The target was a pyridoxamine 5'-phosphate oxidase from Vibrionaceae, possibly a single domain of it: MLAWRVDNKVYVHGAKNSRLIRALKSGQKTCLTFTLFDGWVLARSAFHHSAHYRSAVVFGQFETLDDNREKDRVLNYFIEHIAPGRTEHVRLSNQKELTATEVLAIELTEASVKIGRHGVNDDKEDLDIPVWAGILPYRTVIGPLEPCADLAECIDTPDYSEAYGDRWATK

The starting design was a 66-residue minibinder: GYTLEQDEDERVLTVYDEDGNIVLIHMYPFPDGVSAELVQDEDGDWWLNVYHEGVLYRSLLVRDDQ

The site centred on the target's strand from T30 to F37. Around it lay the N-terminal M1, a helix carrying R19, L20 and L24, neighbouring strands bearing W40, Y53, S55, V57 and K114, and a loop running through Y138 and T140. All structures were computed, as was every verdict on whether binding rose, fell or held; nothing was measured. Each trial mutated the incumbent, the best design up to that point, so mutated positions always belong to the binder.

Trial 1 made I22->V in a binder loop. The starting design could not be placed reliably on the target, so I22 had no contacts to speak of. The modelled interface improved, and the variant became the incumbent. V22 packed against the target's L20 and L24, and its backbone hydrogen-bonded to target Q28 and T30. Being a methylene smaller than isoleucine, valine may have let the loop settle against the helix.

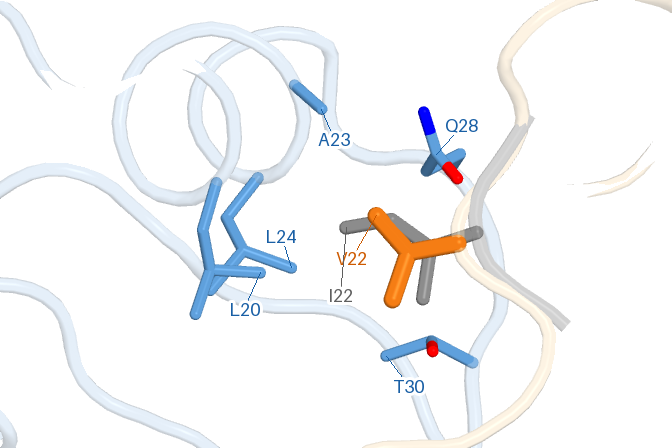
I22->V beside target L20, L24, Q28 and T30, with the old side chain gray, the new one orange and target residues blue. Each close-up shows one of several predicted models, with close polar atoms joined by dashes; the text counts only contacts that most of the models share.

Trial 2 was N21->L + V23->S. N21, in the same loop, had only grazed target Q28, while V23, in the binder's third strand, had brushed T30 and C31. The modelled interface deteriorated sharply, and the pair was discarded. No dependable pose remained. Asparagine often supports turns and valine favors strands, so either mutation could have disturbed the local backbone, however little the side chains touched.

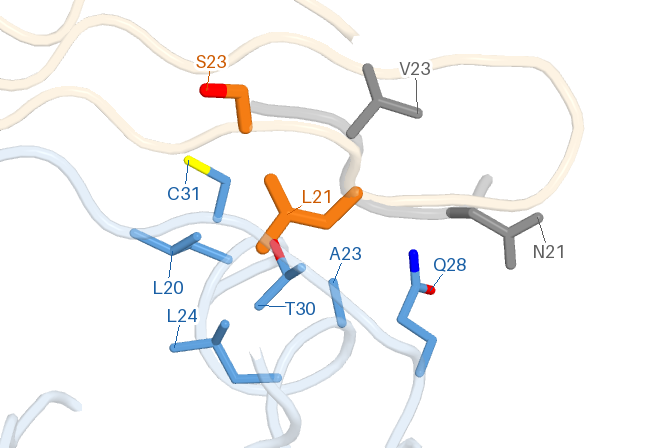
N21->L + V23->S near target Q28, T30 and C31.

Trial 3 tested M27->R, further along the third strand. The methionine had packed among target M1, A3, L32 and F34, with its backbone paired to T33. The result was a large deterioration of the modelled interface, and M27 stayed. Again the binder lacked a convincing placement, probably because a charged guanidinium group is costly to bury among nonpolar side chains.

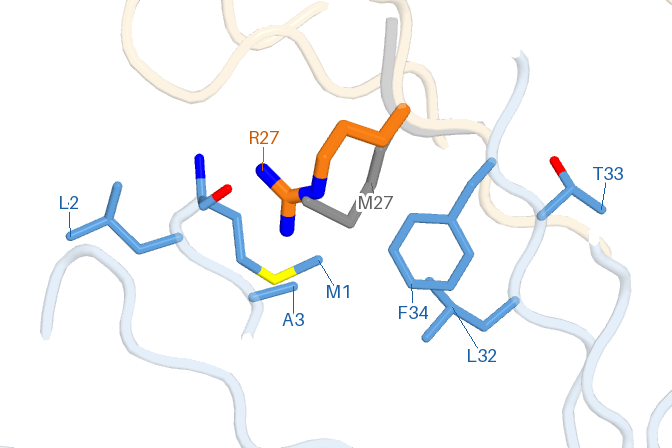
M27->R with the two designs superimposed, near target M1, A3, L32 and F34.

Trial 4 combined M27->L + Y57->R. M27 sat in that same nonpolar patch, and Y57, in the binder's sixth strand, rested on target F37. The modelled interface was essentially unchanged, so the incumbent stood. L27 kept target L32, F34 and the backbone pairing but no longer reached M1 or A3, while R57 lay against both F37 and W40. Elsewhere, binder Y16 lost a hydrogen bond to the target's L20 backbone, and binder F30 left F37. Leucine apparently supplied the hydrophobic character that arginine had lacked at 27, although gains and losses may have cancelled.

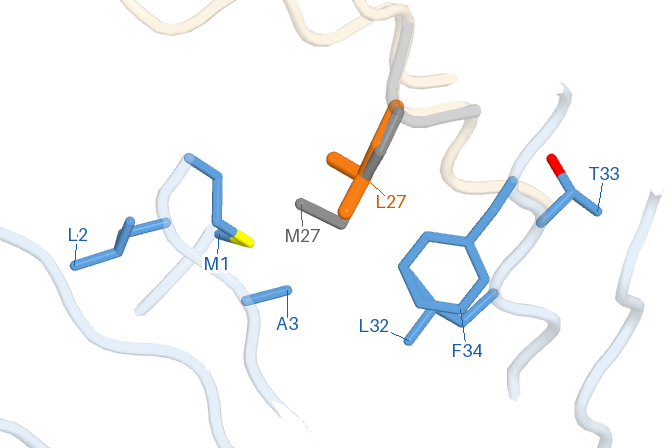
M27->L among target M1, A3, L32, T33 and F34.

Trial 5 paired H26->N + L60->F. Both residues faced target T33, H26 hydrogen-bonding to it from the third strand and L60 just reaching it from the sixth. This improved the modelled interface, and both were carried forward. N26 preserved the hydrogen bond, and F60 packed on target T33 and V57. Binder I25 also gained target F62, though a few contacts were lost at binder Y16, V22 and L24. The broader ring plausibly covered the sheet better than leucine, but the two mutations were not separated.

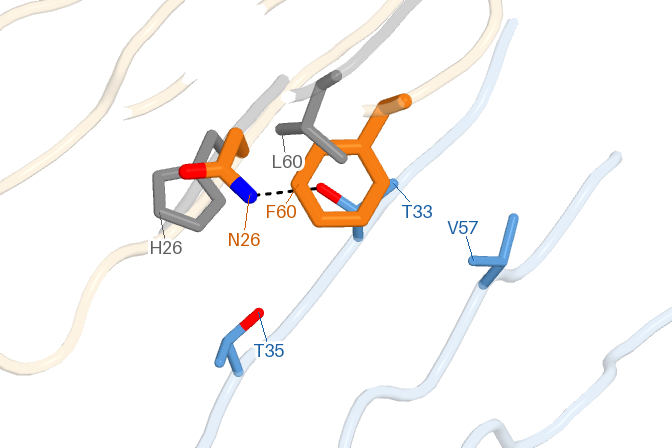
H26->N + L60->F with target T33, T35 and V57.

Trial 6 introduced V12->Y + N26->Q. V12, in the second strand, had packed on target M1, and N26 was hydrogen-bonded to T33. The modelled interface deteriorated badly, and neither was kept. Y12 touched target L20 as well as M1, and Q26 bonded to T35 in place of T33. Binder I25 came away from target F62 and binder Y57 from T35, although V22 and L24 recovered contacts. Either the bulky ring or the longer amide may have nudged the binder off its preferred seat.

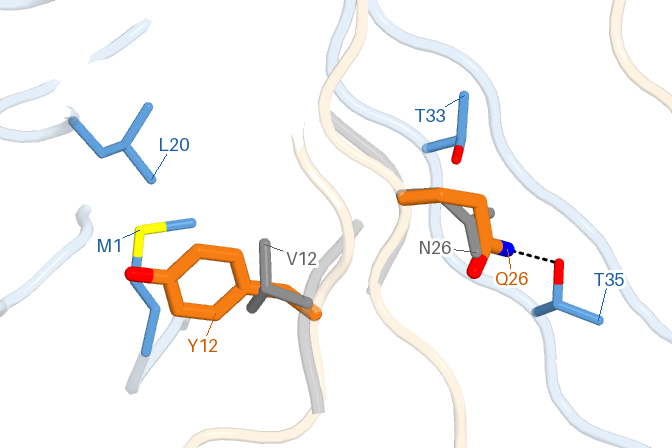
V12->Y + N26->Q near target M1, L20, T33 and T35.

Trial 7 was E10->Q, at a loop residue that packed on target M1 and hydrogen-bonded to its backbone. The modelled interface held steady, and E10 was retained. Glutamine reproduced those contacts, with binder Y57 slipping off target T35 elsewhere. The negative charge therefore seemed dispensable.

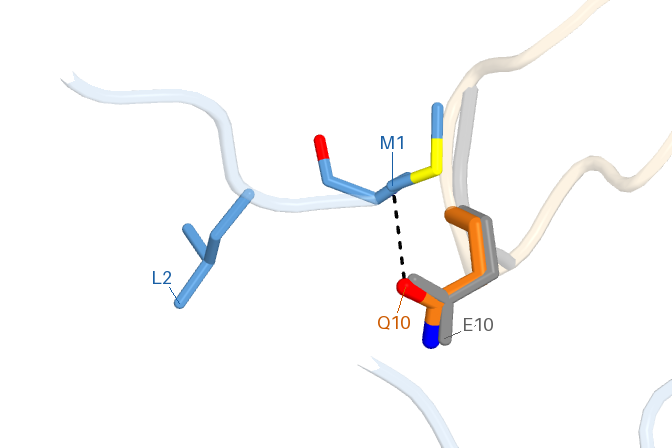
E10->Q next to target M1 and L2.

Trial 8 made R63->K near the binder's C-terminus, where the arginine had no persistent target contact. There was no appreciable change in the modelled interface, and the incumbent remained. Lysine found no lasting partner either, as might be expected of a charge-preserving swap at the periphery.

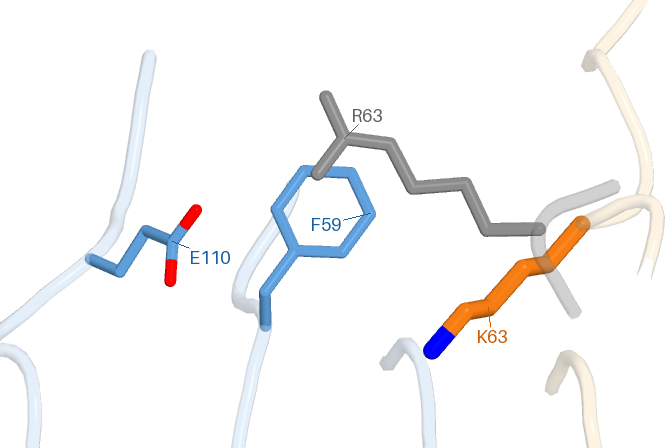
R63->K in the vicinity of target F59 and E110.

Trial 9 brought together Y16->R + F60->M. Y16, in the second strand, had lain against target R19, and F60 against T33 and V57. The modelled interface deteriorated, and the pair was dropped. The binder adopted a different pose, with R16 making no stable contact and M60 touching target S112. Placing arginine beside the target's R19 could have been repulsive, and losing the ring at 60 could have loosened the packing; either might explain the move.

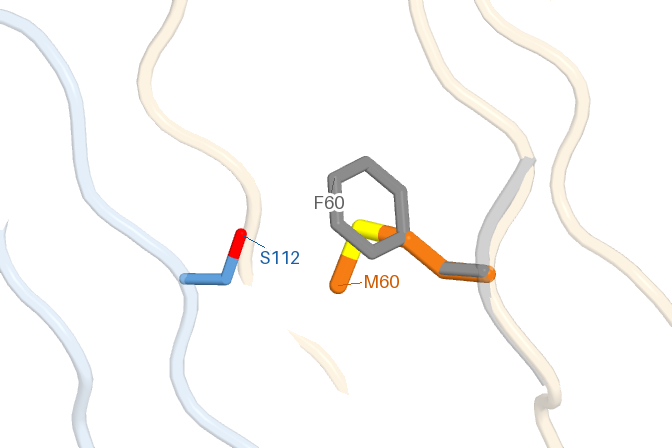
F60->M with the two designs superimposed, near target S112.

Trial 10 tried V12->I + E53->R. V12 was packed on target M1, whereas E53 sat in a loop with no sustained target contact. The modelled interface improved, giving a new incumbent with both mutations. I12 still packed on M1, and R53 still had no regular partner, so the contacts do not explain the gain. A little more nonpolar bulk at 12, or the less negative charge of the binder overall, may have helped.

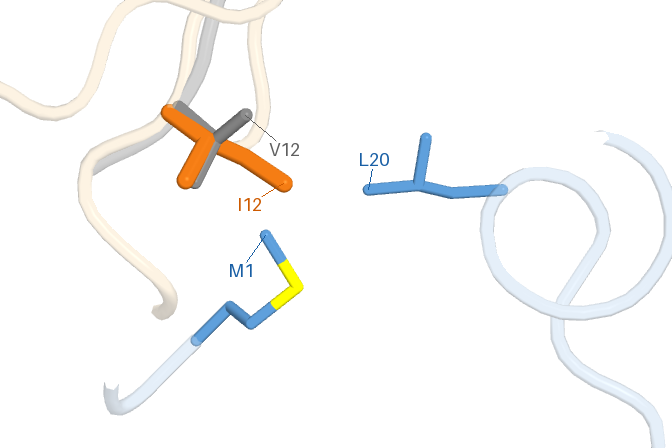
V12->I beside target M1 and L20.

Trial 11 was V22->A + Q66->S. V22 packed on target L20 and L24 and made a backbone hydrogen bond to T30, while the terminal Q66 skimmed T30 and F59. The modelled interface came out about level, and the incumbent was kept. A22 gave up the helix packing but bonded through its backbone to target Q28 and T30, and S66 was free. Binder L24 lost target T33, while binder R63 gained F59 and a salt bridge to E110. With both alanine and valine tolerated, modest size may have mattered more at 22 than the packing itself.

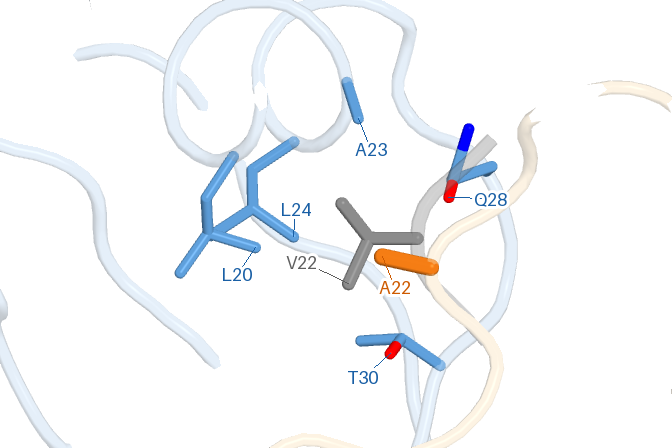
V22->A near target L20, L24, Q28 and T30.

Trial 12 made F30->D in the loop after the third strand, where the phenylalanine had packed on target F37 and Y138. The modelled interface improved, and D30 was adopted. The aspartate itself hardly touched F37. However, binder L24 gained target C31, N26 added a hydrogen bond to T35, and P29 moved from T35 to L36, while binder E10 lost part of its hold on M1. Removing the ring may have let the strand and loop seat better, outweighing the lost aromatic packing.

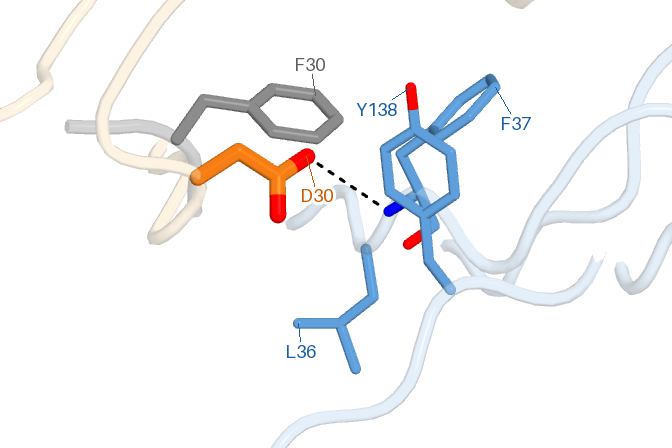
F30->D beside target L36, F37 and Y138.

Trial 13 tested R58->H in the sixth strand. R58 packed on target T35, Y53, S55 and K114 and hydrogen-bonded to S55, with its charge close to that of K114. The modelled interface neither improved nor deteriorated, and R58 stayed. Histidine kept everything except the approach to K114, so any relief from repulsion may have been offset by lost packing.

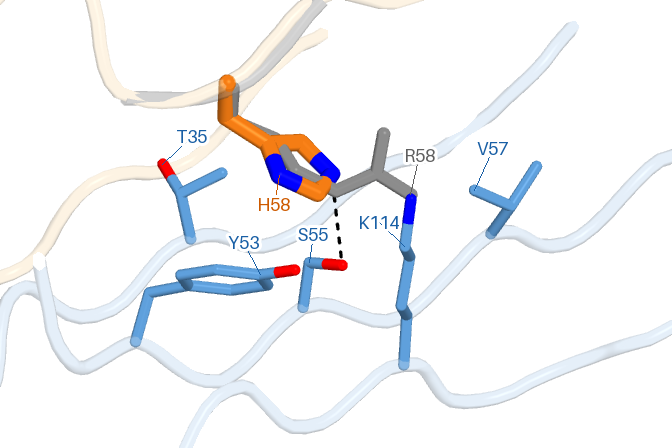
R58->H among target T35, Y53, S55, V57 and K114.

Trial 14 made Q66->N at the C-terminus, which by then only grazed target K29. It left the modelled interface much as it was and was not taken up. N66 had no enduring contact, consistent with a chain end that contributed little.

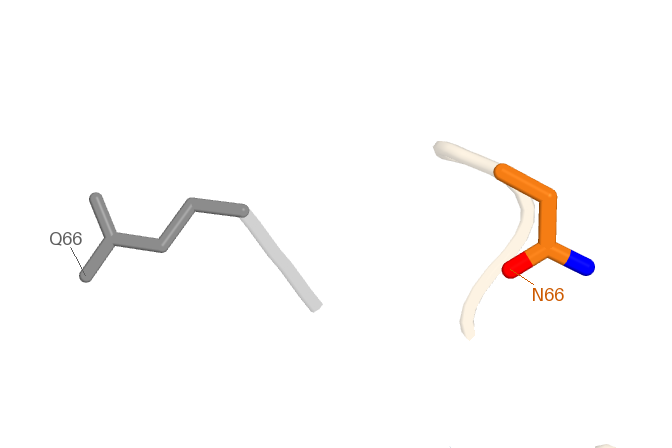
Q66->N with the two designs superimposed and no target residue close enough to draw.

Trial 15 combined L24->Y + R58->I. Binder L24, in the third strand, packed on target C31 and T33, and R58 lay across T35, Y53, S55 and K114. The modelled interface deteriorated, so both were rejected. Y24 kept leucine's partners, but neighbouring V23 lost its backbone pairing with target C31. I58 retained most of its packing but lost S55 and the hydrogen bond to it. New contacts from binder I25 and F60 evidently did not compensate. Tyrosine may have prised the strands apart, or position 58 may have needed the polar group that arginine and histidine both offered.

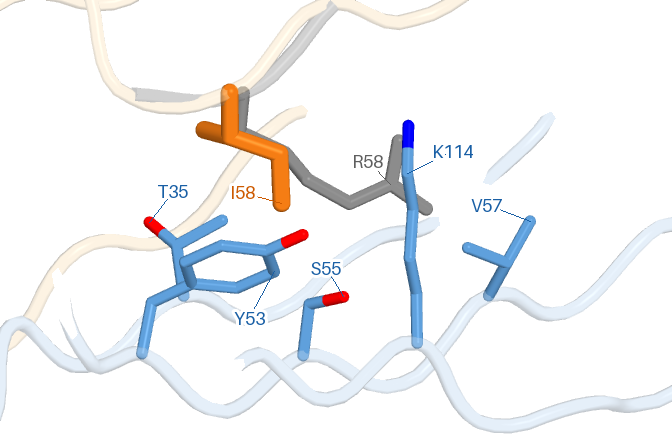
R58->I with target T35, Y53, S55, V57 and K114.

Trial 16 was P31->R, at a loop proline with no consistent target contact. The modelled interface improved, and the variant took over as incumbent. R31 packed on target Y138 and hydrogen-bonded to T140 and the backbone of F37, while binder D30 came to rest on L36. Arginine probably suited this spot because it could reach an aromatic ring and donate hydrogen bonds, and removing proline may also have freed the loop.

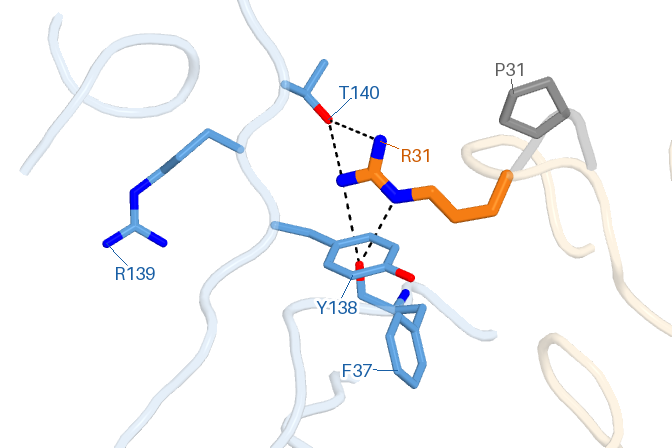
P31->R near target F37, Y138, R139 and T140.

Trial 17 made N26->S, where the asparagine was hydrogen-bonded to both target T33 and T35. A steep deterioration of the modelled interface followed, and N26 was retained. The binder shifted to another pose, in which S26 bonded to target S112. Serine was probably too short to bridge the threonines and hold the strand in place.

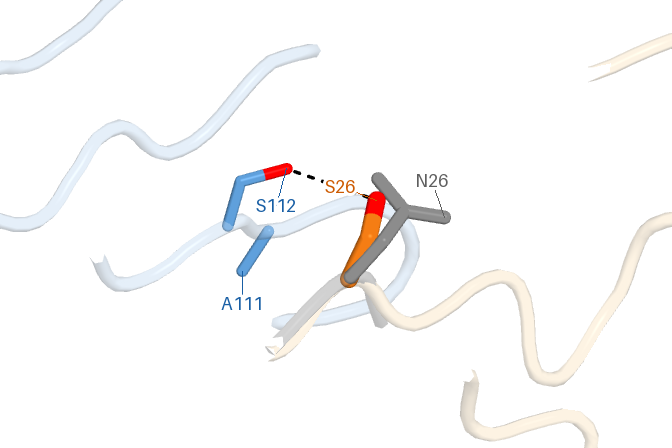
N26->S with the two designs superimposed, near target A111 and S112.

The best design was the incumbent from trial 16, carrying V12->I + I22->V + H26->N + F30->D + P31->R + E53->R + L60->F. Its modelled interface was greatly improved over the start and was predicted with confidence: GYTLEQDEDERILTVYDEDGNVVLINMYPDRDGVSAELVQDEDGDWWLNVYHRGVLYRSFLVRDDQ

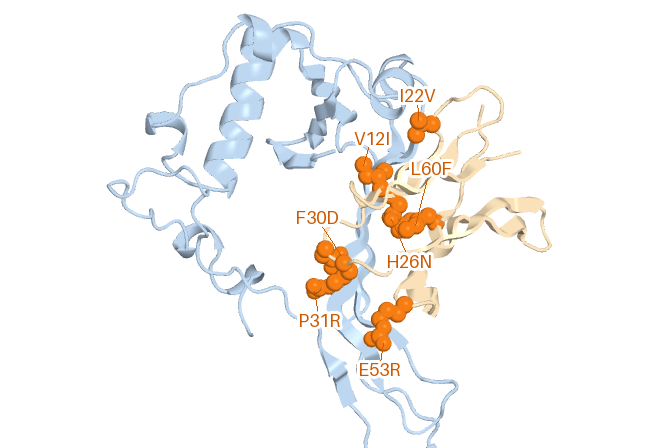
The final complex, with the target pale blue, the binder pale orange and the side chains that differ from the start as orange spheres.

For this target, the predictions favor a binder strand, here residues 23 to 27, that pairs its backbone with target C31, T33 and T35. On one face it needs hydrophobic side chains: I25 against target L20, L24 and L32, and methionine or perhaps leucine at 27 against L32 and F34. On the other, binder L24 covers target C31 and T33, and asparagine at 26 links T33 and T35.

Around that strand, the models favor a small residue at 22 and an aliphatic one at 12, with binder Y16 and E5 meeting target R19 through packing and a salt bridge. On the sheet they favor phenylalanine at 60 and a residue at 58 that can hydrogen-bond to target S55. At the far end, binder H52, V55 and Y57 cover the target's aromatic cluster around F37 and W40, with aspartate preferred to phenylalanine at 30 and arginine at 31 reaching target Y138 and T140. The conservative swaps at 10, 63 and 66 made little predicted difference.

The clearest things to avoid are arginine in the nonpolar patch at 27 and serine at 26. The predictions also argue against leucine at 21 with serine at 23, tyrosine at 12 with glutamine at 26, arginine at 16 with methionine at 60, and tyrosine at 24 with isoleucine at 58, although each of these was tested only as a pair.